# A nanobody against the Rubisco small subunit

The nanobody covered a mostly helical surface of its target, a sequence from the small subunit of cyanobacterial ribulose bisphosphate carboxylase (Rubisco). One helix presented alanines and leucine among acidic side chains, and a stretch near the N-terminus lay alongside it. All structures and binding effects here came from model predictions, and experiments might show something different.

Target sequence: MSTEAVAQVRQHLRLGHRVGLEYADPRRFKAGSWQSGPTLAATQEAEVLAQIEQFLAQHSGDYVRLLGIDPRAKLRQFEQVIQTPG

Starting nanobody: QVQLQESGGGLVQAGGSLRLSCAASGSISNARFLGWYRQAPGKQRELVAAILLGDITAYANSVKGRFTISRDNAANTVYLQMNSLKPEDTAVYYCNVLLKTSSGSYDFYWGQGTQVTVSS

Co-folded model of the target and the binder:
Amino acid sequence: MSTEAVAQVRQHLRLGHRVGLEYADPRRFKAGSWQSGPTLAATQEAEVLAQIEQFLAQHSGDYVRLLGIDPRAKLRQFEQVIQTPG
Amino acid sequence: QVQLQESGGGLVQAGGSLRLSCAASGSISNARFLGWYRQAPGKQRELVAAILLGDITAYANSVKGRFTISRDNAANTVYLQMNSLKPEDTAVYYCNVLLKTSSGSYDFYWGQGTQVTVSS
């Protein structure tokens, strides 16, 4: 996970946002079709970062994107691709 | 197949220090994640400290300022320096690494754990 992605996670946690993940294999990615992954329950930075890295490893063949979700507004505040296949 | 061996645990008085080591049987220089976890009796295992790519470190709130994770790639070893130990730090400490296999996928590797006991 890049230094930029870590900074985004840290920023969203400071704002009280939840971190979510979505993934797409290359075919789905080309079609613009994302599958839902978890919205992480963990709120401590170290645990959130560890869970993201575990998810990336389990999905090494996928594009994975990071979501920042404001739980009060229940809206996506941020989306960023953090892994490409290979 | 990387194997991990923790050492450095033991009995220590509150306020004391210990240094844990995790020796890997292979290279850890390309690890995406290097971590120390701990598990106290009757509790779930929790992340204590981690090194991510770019040498970014992260710590559980309960250990910030007291514990320091580091690594020596030449020795294939991860360390956890634990200072100002408290009885609530009593747990089995586990080393964990995320390494890329020859096929390009990543696998998790765990050590067997080392006991740390902090007496009051």

Residues are numbered sequentially along each chain, without an antibody numbering scheme. Each variant carried one mutation and was compared with the parent, the best design up to that point.

## CDR2 and the start of the helix

The first variant put tyrosine in place of Ala58, a CDR2 residue that rested against the target's Ala46. Predicted affinity decreased sharply. The variant could not be placed on the target with confidence, which suggested that the space beside the helix was too tight for an aromatic ring.

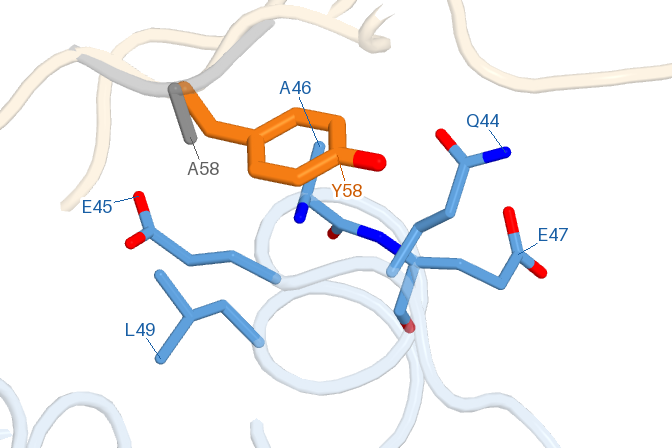
Tyrosine in place of Ala58, overlaid on the parent's pose near target residues Gln44 to Glu47 and Leu49, with the old side chain gray, the new one orange and the target's residues blue. Dashes in these pictures mark polar contacts in a single prediction; the description keeps to bonds found in a majority of the models.

Threonine in place of Ala58 altered the same contact with target Ala46. The predicted effect was positive, and this variant became the parent. Thr58 packed against the target's Ala46 and Leu49 and formed hydrogen bonds to Glu45 and the Ala46 backbone. A small branched side chain probably filled the space better than alanine's lone methyl group.

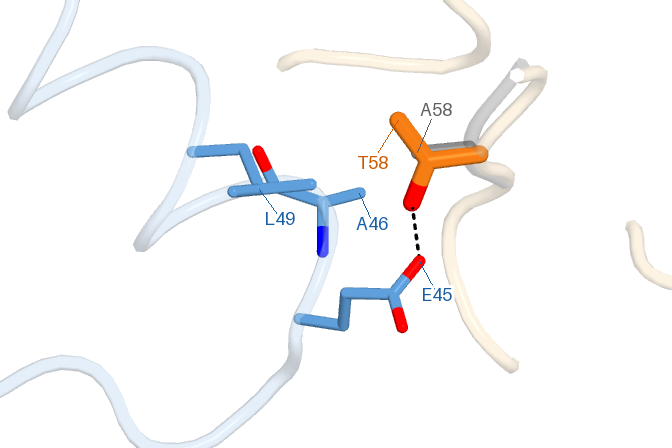
Threonine in place of Ala58, with target Glu45, Ala46 and Leu49.

## CDR1 and CDR3 along the helix

In CDR1, glycine was put in place of Asn30, which had no lasting contact with the target. Predicted affinity was essentially unchanged, and the parent was kept. Glycine made no steady contact either, and the loss of one framework contact, between Leu47 and target Ala50, carried no evident cost.

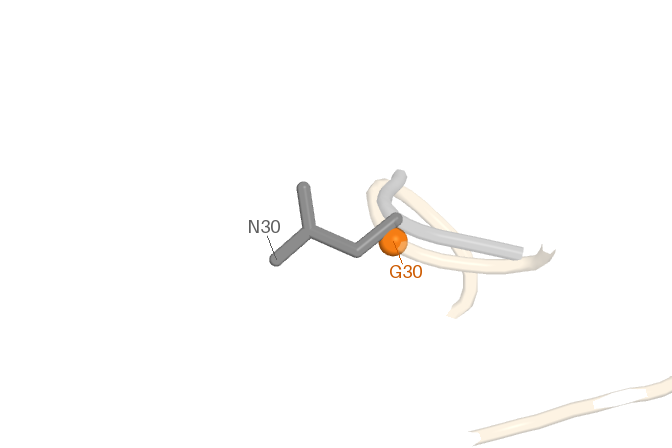
Glycine in place of Asn30, with no target residue near enough to be drawn.

Alanine in place of Arg32 removed a CDR1 side chain that formed a salt bridge with the target's Glu53. The predicted effect was strongly negative. No reliable binding arrangement emerged, suggesting that arginine's reach and positive charge helped anchor the nanobody on this acidic helix.

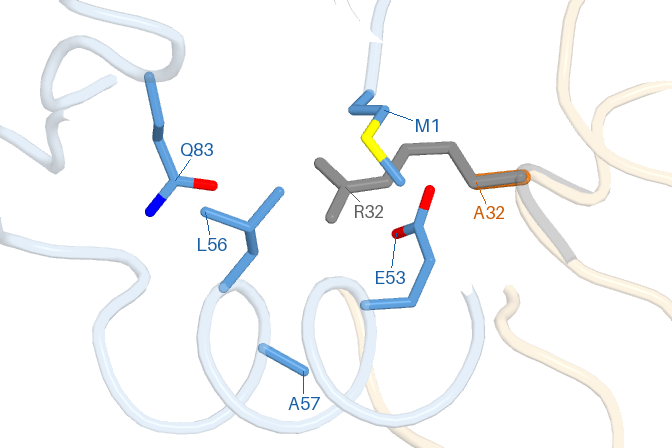
Alanine in place of Arg32, overlaid on the parent's pose near target Met1, Glu53, Leu56, Ala57 and Gln83.

In CDR3, phenylalanine went in place of Leu98, which only grazed target Glu53 and Ala57. A large decrease in predicted affinity followed. The ring packed against the target's Gln54 and Ala57, and binder Arg32 and Leu47 each gained a contact, but Phe33, Leu47 and Ile56 each lost one. The added bulk may have pushed the nanobody into a poorer overall fit.

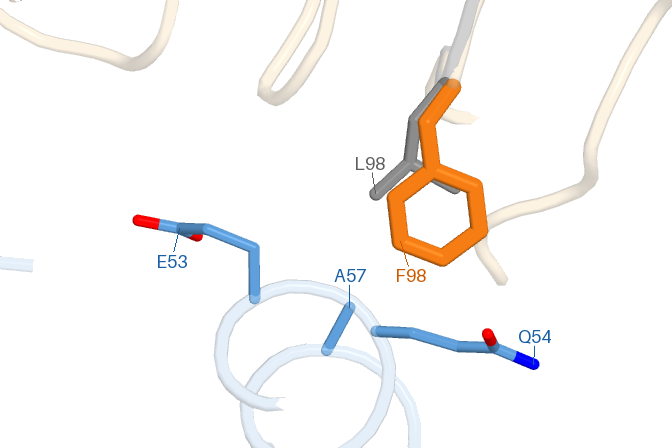
Phenylalanine in place of Leu98, with the old binder overlaid on the new pose beside target Glu53, Gln54 and Ala57.

## CDR2 between the helix and the N-terminus

Tryptophan in place of Tyr59 enlarged a residue that only brushed the target's Ala46. Predicted affinity decreased. Tryptophan touched Ala46 just as lightly, so the contacts did not explain the decline.

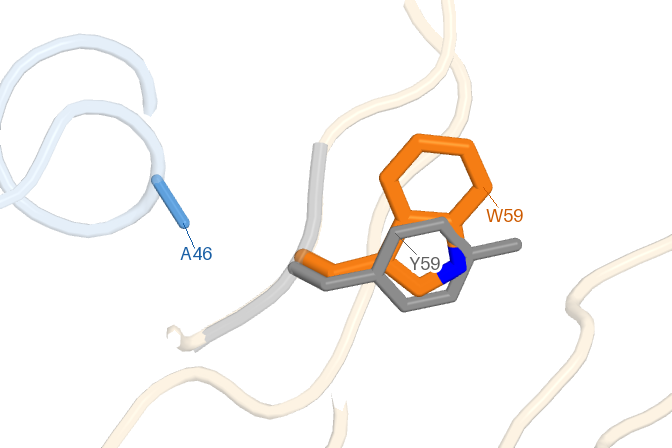
Tryptophan in place of Tyr59, with target Ala46.

Another variant carried tyrosine in place of Ile56, which lay against target Thr3 and Val6. The predicted effect was neutral, and the parent stayed. Tyrosine packed against the target's Val6, Arg10, Glu45 and Leu49 and hydrogen-bonded to Arg10 and Glu45, while the backbone of binder Thr57 lost its hydrogen bond to Arg10. The new contacts may merely have compensated for those given up.

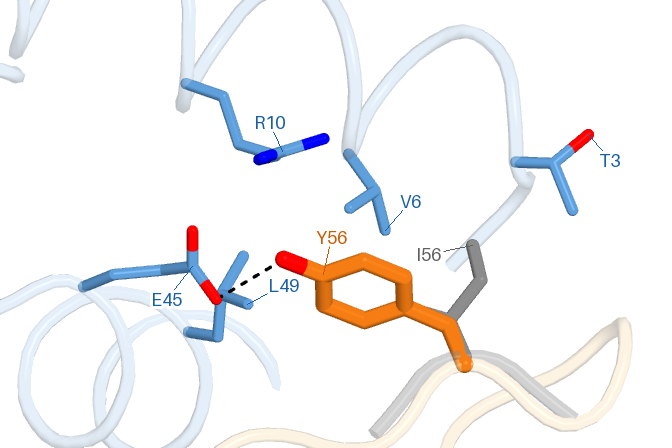
Tyrosine in place of Ile56, with target Thr3, Val6, Arg10, Glu45 and Leu49.

Isoleucine in place of Leu52 moved the branch point of a side chain that packed against target Leu49. The predicted effect was negative. Isoleucine still met Leu49, and binder Leu53 and Tyr106 gained contacts, but Leu47, Thr57 and Phe108 each lost one. Branching next to the backbone perhaps changed how the loop sat on the target.

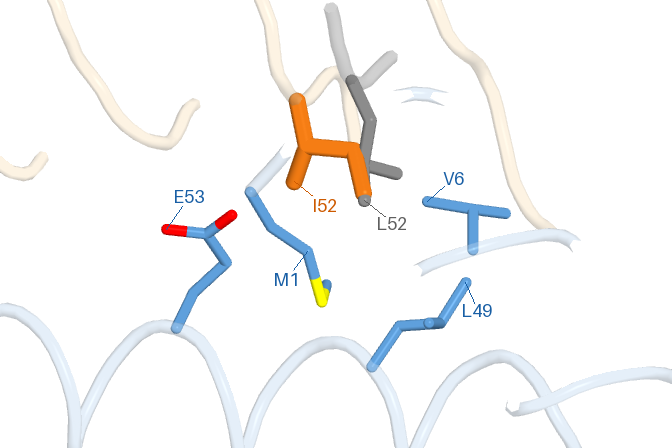
Isoleucine in place of Leu52, with target Met1, Val6, Leu49 and Glu53.

Next came serine in place of the binder's Leu53, which made only glancing contact with target Met1 and Thr3. Predicted affinity increased, making this the new parent. Ser53 hydrogen-bonded to the backbone of target Met1 and, through both its side chain and its backbone, to target Glu53. Binder Arg32 gained packing on the target's Leu56 and Ala57, and Ile56 on Met1, although Phe33, Leu47 and Thr57 each lost a contact. A small hydroxyl side chain apparently suited these polar partners better than a poorly packed leucine.

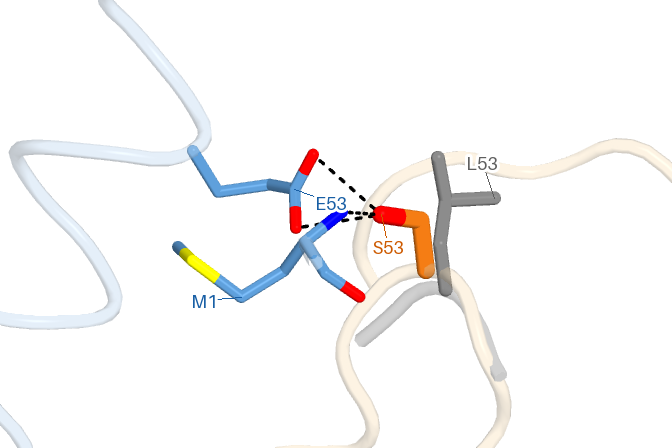
Serine in place of Leu53, with the old binder overlaid on the new pose beside target Met1 and Glu53.

Aspartate was then put in place of Thr58, which hydrogen-bonded to target Glu45 and packed against Ala46. The predicted effect was strongly negative. Asp58 formed a salt bridge with the target's Arg10 and touched Leu49, but its negative charge also lay close to Glu45, and binder Arg32, Ile56 and Asn61 lost contacts. Repulsion between the carboxylates probably outweighed the new salt bridge.

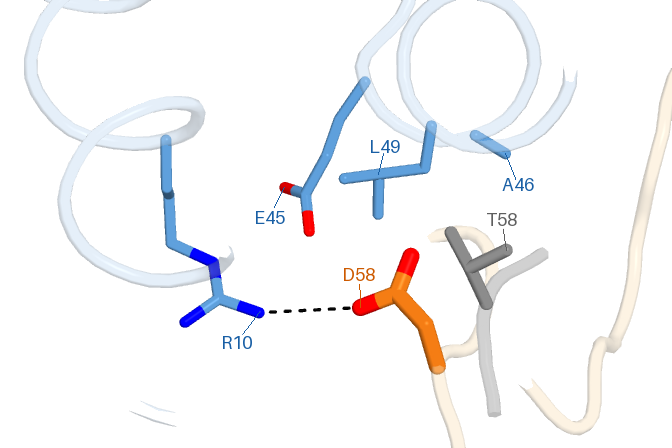
Aspartate in place of Thr58, with target Arg10, Glu45, Ala46 and Leu49.

Glycine in place of Ser53 removed the side chain from the residue that hydrogen-bonded to target Met1 and Glu53. Predicted affinity decreased. Glycine made none of those bonds and scarcely reached Met1, which binder Ile56 also stopped touching. Serine's advantage therefore seemed to depend on its hydroxyl as well as its small size.

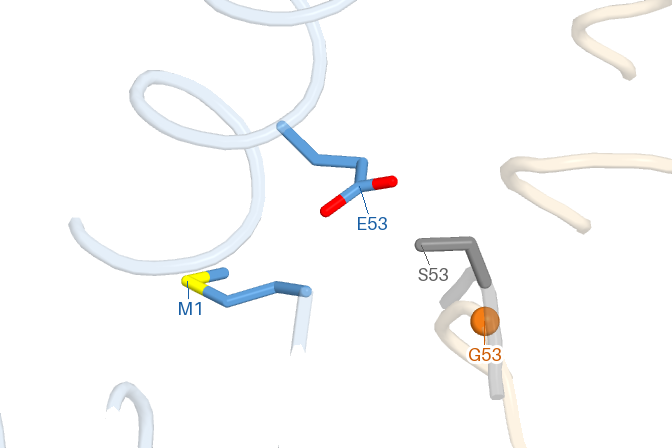
Glycine in place of Ser53, with target Met1 and Glu53.

In the current parent, Leu52 nestled among the target's Met1, Leu49 and Glu53. With tyrosine in place of Leu52, predicted affinity decreased steeply. The position of the nanobody became uncertain, most likely because a long, rigid ring could not fit a space that closely matched leucine.

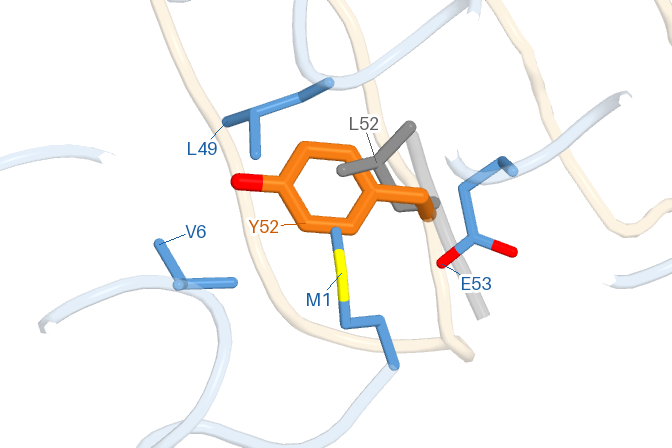
Tyrosine in place of Leu52, with target Met1, Val6, Leu49 and Glu53.

## The far end of the helix

Glutamate in place of Phe108 put a charge where a CDR3 ring had rested on target Gln54. Predicted affinity held about level, and the mutation was not kept. Glutamate hardly touched Gln54, but binder Leu98 shifted from target Ala57 to Gln54. Binder Phe33 regained target Glu53 and the Gly104 backbone hydrogen-bonded to target Ser60, while Ile56 lost Met1. The ring seemed dispensable, perhaps because its neighbors could adjust.

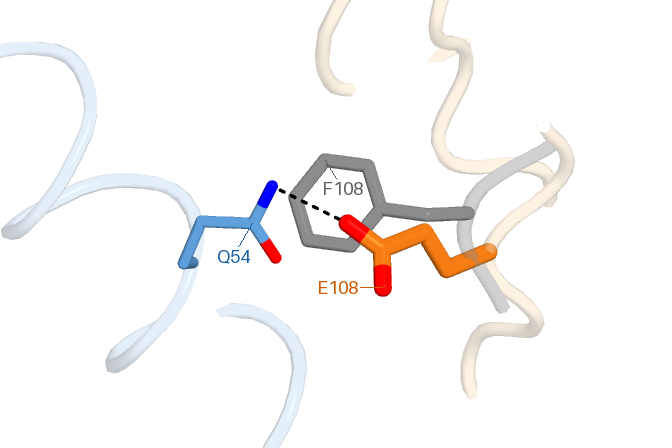
Glutamate in place of Phe108, with target Gln54.

Isoleucine was tried in place of Arg32, which by now packed against target Leu56 and Ala57 and hydrogen-bonded to Gln83, in addition to its salt bridge with Glu53. The predicted effect was strongly negative. Isoleucine retained only the Ala57 contact, and binder Ile56 lost target Met1. As with alanine, a shorter nonpolar side chain apparently could not substitute for arginine's long arm and charged tip.

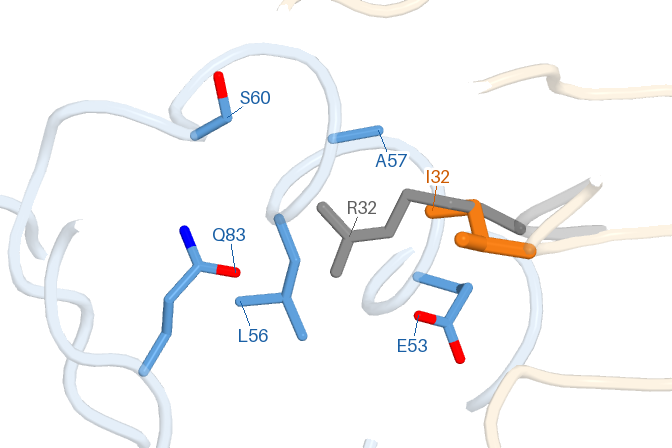
Isoleucine in place of Arg32, with target Glu53, Leu56, Ala57, Ser60 and Gln83.

## The CDR2 contacts around target Leu49

Isoleucine in place of Leu52 was tested again, now beside Ser53, where leucine touched target Met1, Leu49 and Glu53. Predicted affinity decreased in this setting too. Isoleucine kept Leu49 and Glu53 but missed Met1. Binder Ser53 lost its backbone hydrogen bond to Glu53, and Arg32 and Ile56 each lost a packing contact. Since the two isomers are similarly hydrophobic, shape was the likely cause.

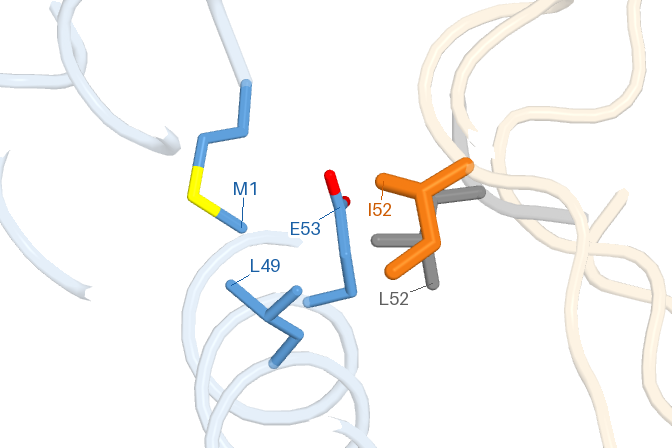
Isoleucine in place of Leu52 in the Ser53 parent, with target Met1, Leu49 and Glu53.

Valine in place of Thr58 swapped a hydroxyl for a methyl group in the residue that hydrogen-bonded to target Glu45 and lay against Ala46. The predicted effect was neutral, so threonine remained. Valine packed against the target's Ala46 and Leu49 without the Glu45 bond, and framework Tyr37 gained a hydrogen bond to target Gln54. The compact branched shape common to both residues probably mattered more than the hydroxyl.

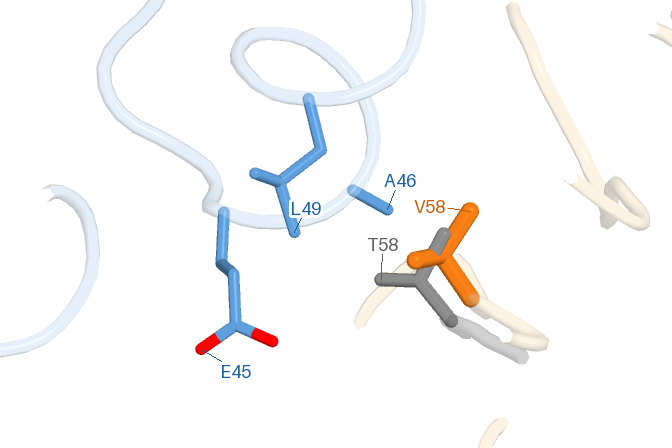
Valine in place of Thr58, with target Glu45, Ala46 and Leu49.

## The three loops across the helix face

Glycine in place of Leu98 removed a CDR3 side chain that packed against target Ala57. Predicted affinity increased, and the variant became the parent. Gly98 had no steady target contact, but binder Phe33 now packed against target Glu53, Tyr37 hydrogen-bonded to Gln54, and Leu47 packed against Ala50. Removing bulk may have let the surrounding surface settle onto the helix, consistent with the opposite effect of phenylalanine here.

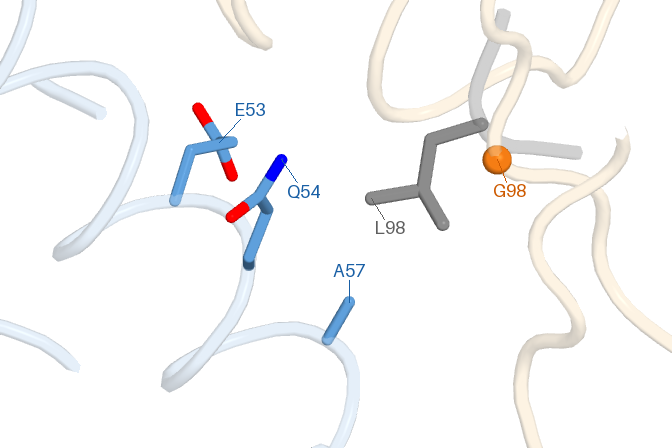
Glycine in place of Leu98, with target Glu53, Gln54 and Ala57.

Methionine in place of Tyr59 changed a CDR2 residue that lightly touched target Gln44 and Ala46. Predicted affinity was little changed, and tyrosine was retained. Methionine only skimmed Ala46, and binder Asn61 lost its packing and backbone hydrogen bond with Gln44. These peripheral contacts apparently contributed little.

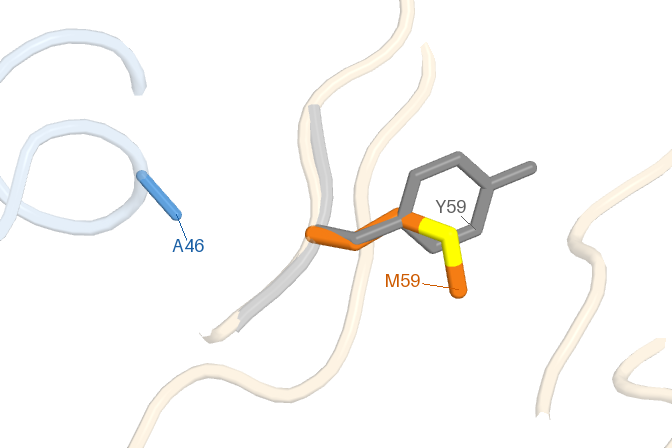
Methionine in place of Tyr59, with target Ala46.

Threonine in place of Phe33 shortened a CDR1 residue that covered target Ala50 and Glu53. The predicted effect was negative. Threonine reached only Glu53, while binder Tyr37 lost its bond to Gln54 and Leu47 lost Ala50. The broad ring probably covered the small alanine in a way that threonine could not.

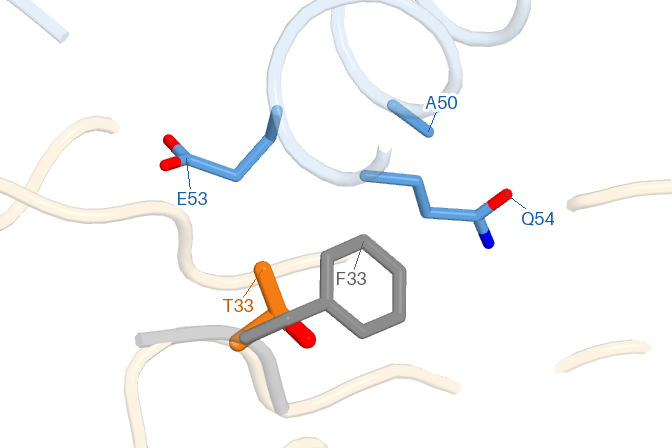
Threonine in place of Phe33, with target Ala50, Glu53 and Gln54.

## The interface as a whole

The best design carried threonine in place of Ala58, serine in place of Leu53 and glycine in place of Leu98. Its predicted affinity was greatly increased over that of the starting nanobody, and its interface was modelled with confidence.

Final nanobody: QVQLQESGGGLVQAGGSLRLSCAASGSISNARFLGWYRQAPGKQRELVAAILSGDITTYANSVKGRFTISRDNAANTVYLQMNSLKPEDTAVYYCNVGLKTSSGSYDFYWGQGTQVTVSS

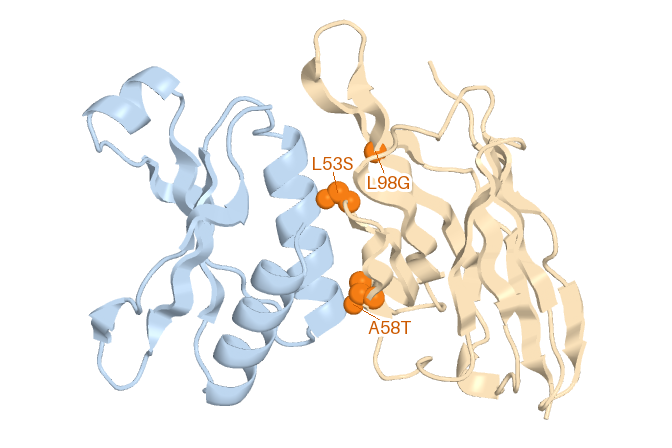
The whole final complex, with the target pale blue, the binder pale orange and the side chains that differ from the start shown as orange spheres.

The predictions favored a binder organized around the target's Glu53, with arginine at binder position 32 for a salt bridge and serine at 53 for hydrogen bonds to Glu53 and the Met1 backbone. Around these, they favored leucine at 52 against target Met1, Leu49 and Glu53, phenylalanine at 33 over Ala50, and a small, uncharged, branched residue at 58, threonine or valine, against Ala46. At 98 they favored glycine, which likely left room for neighboring contacts. Binder positions 30, 56 and 108 tolerated the mutations tried, and 59 accepted methionine but not tryptophan.

The changes to avoid, according to the predictions, were aromatic bulk at 52, 58 or 98, isoleucine at 52, a negative charge at 58 beside target Glu45, and loss of the arginine at 32, the ring at 33 or the hydroxyl at 53.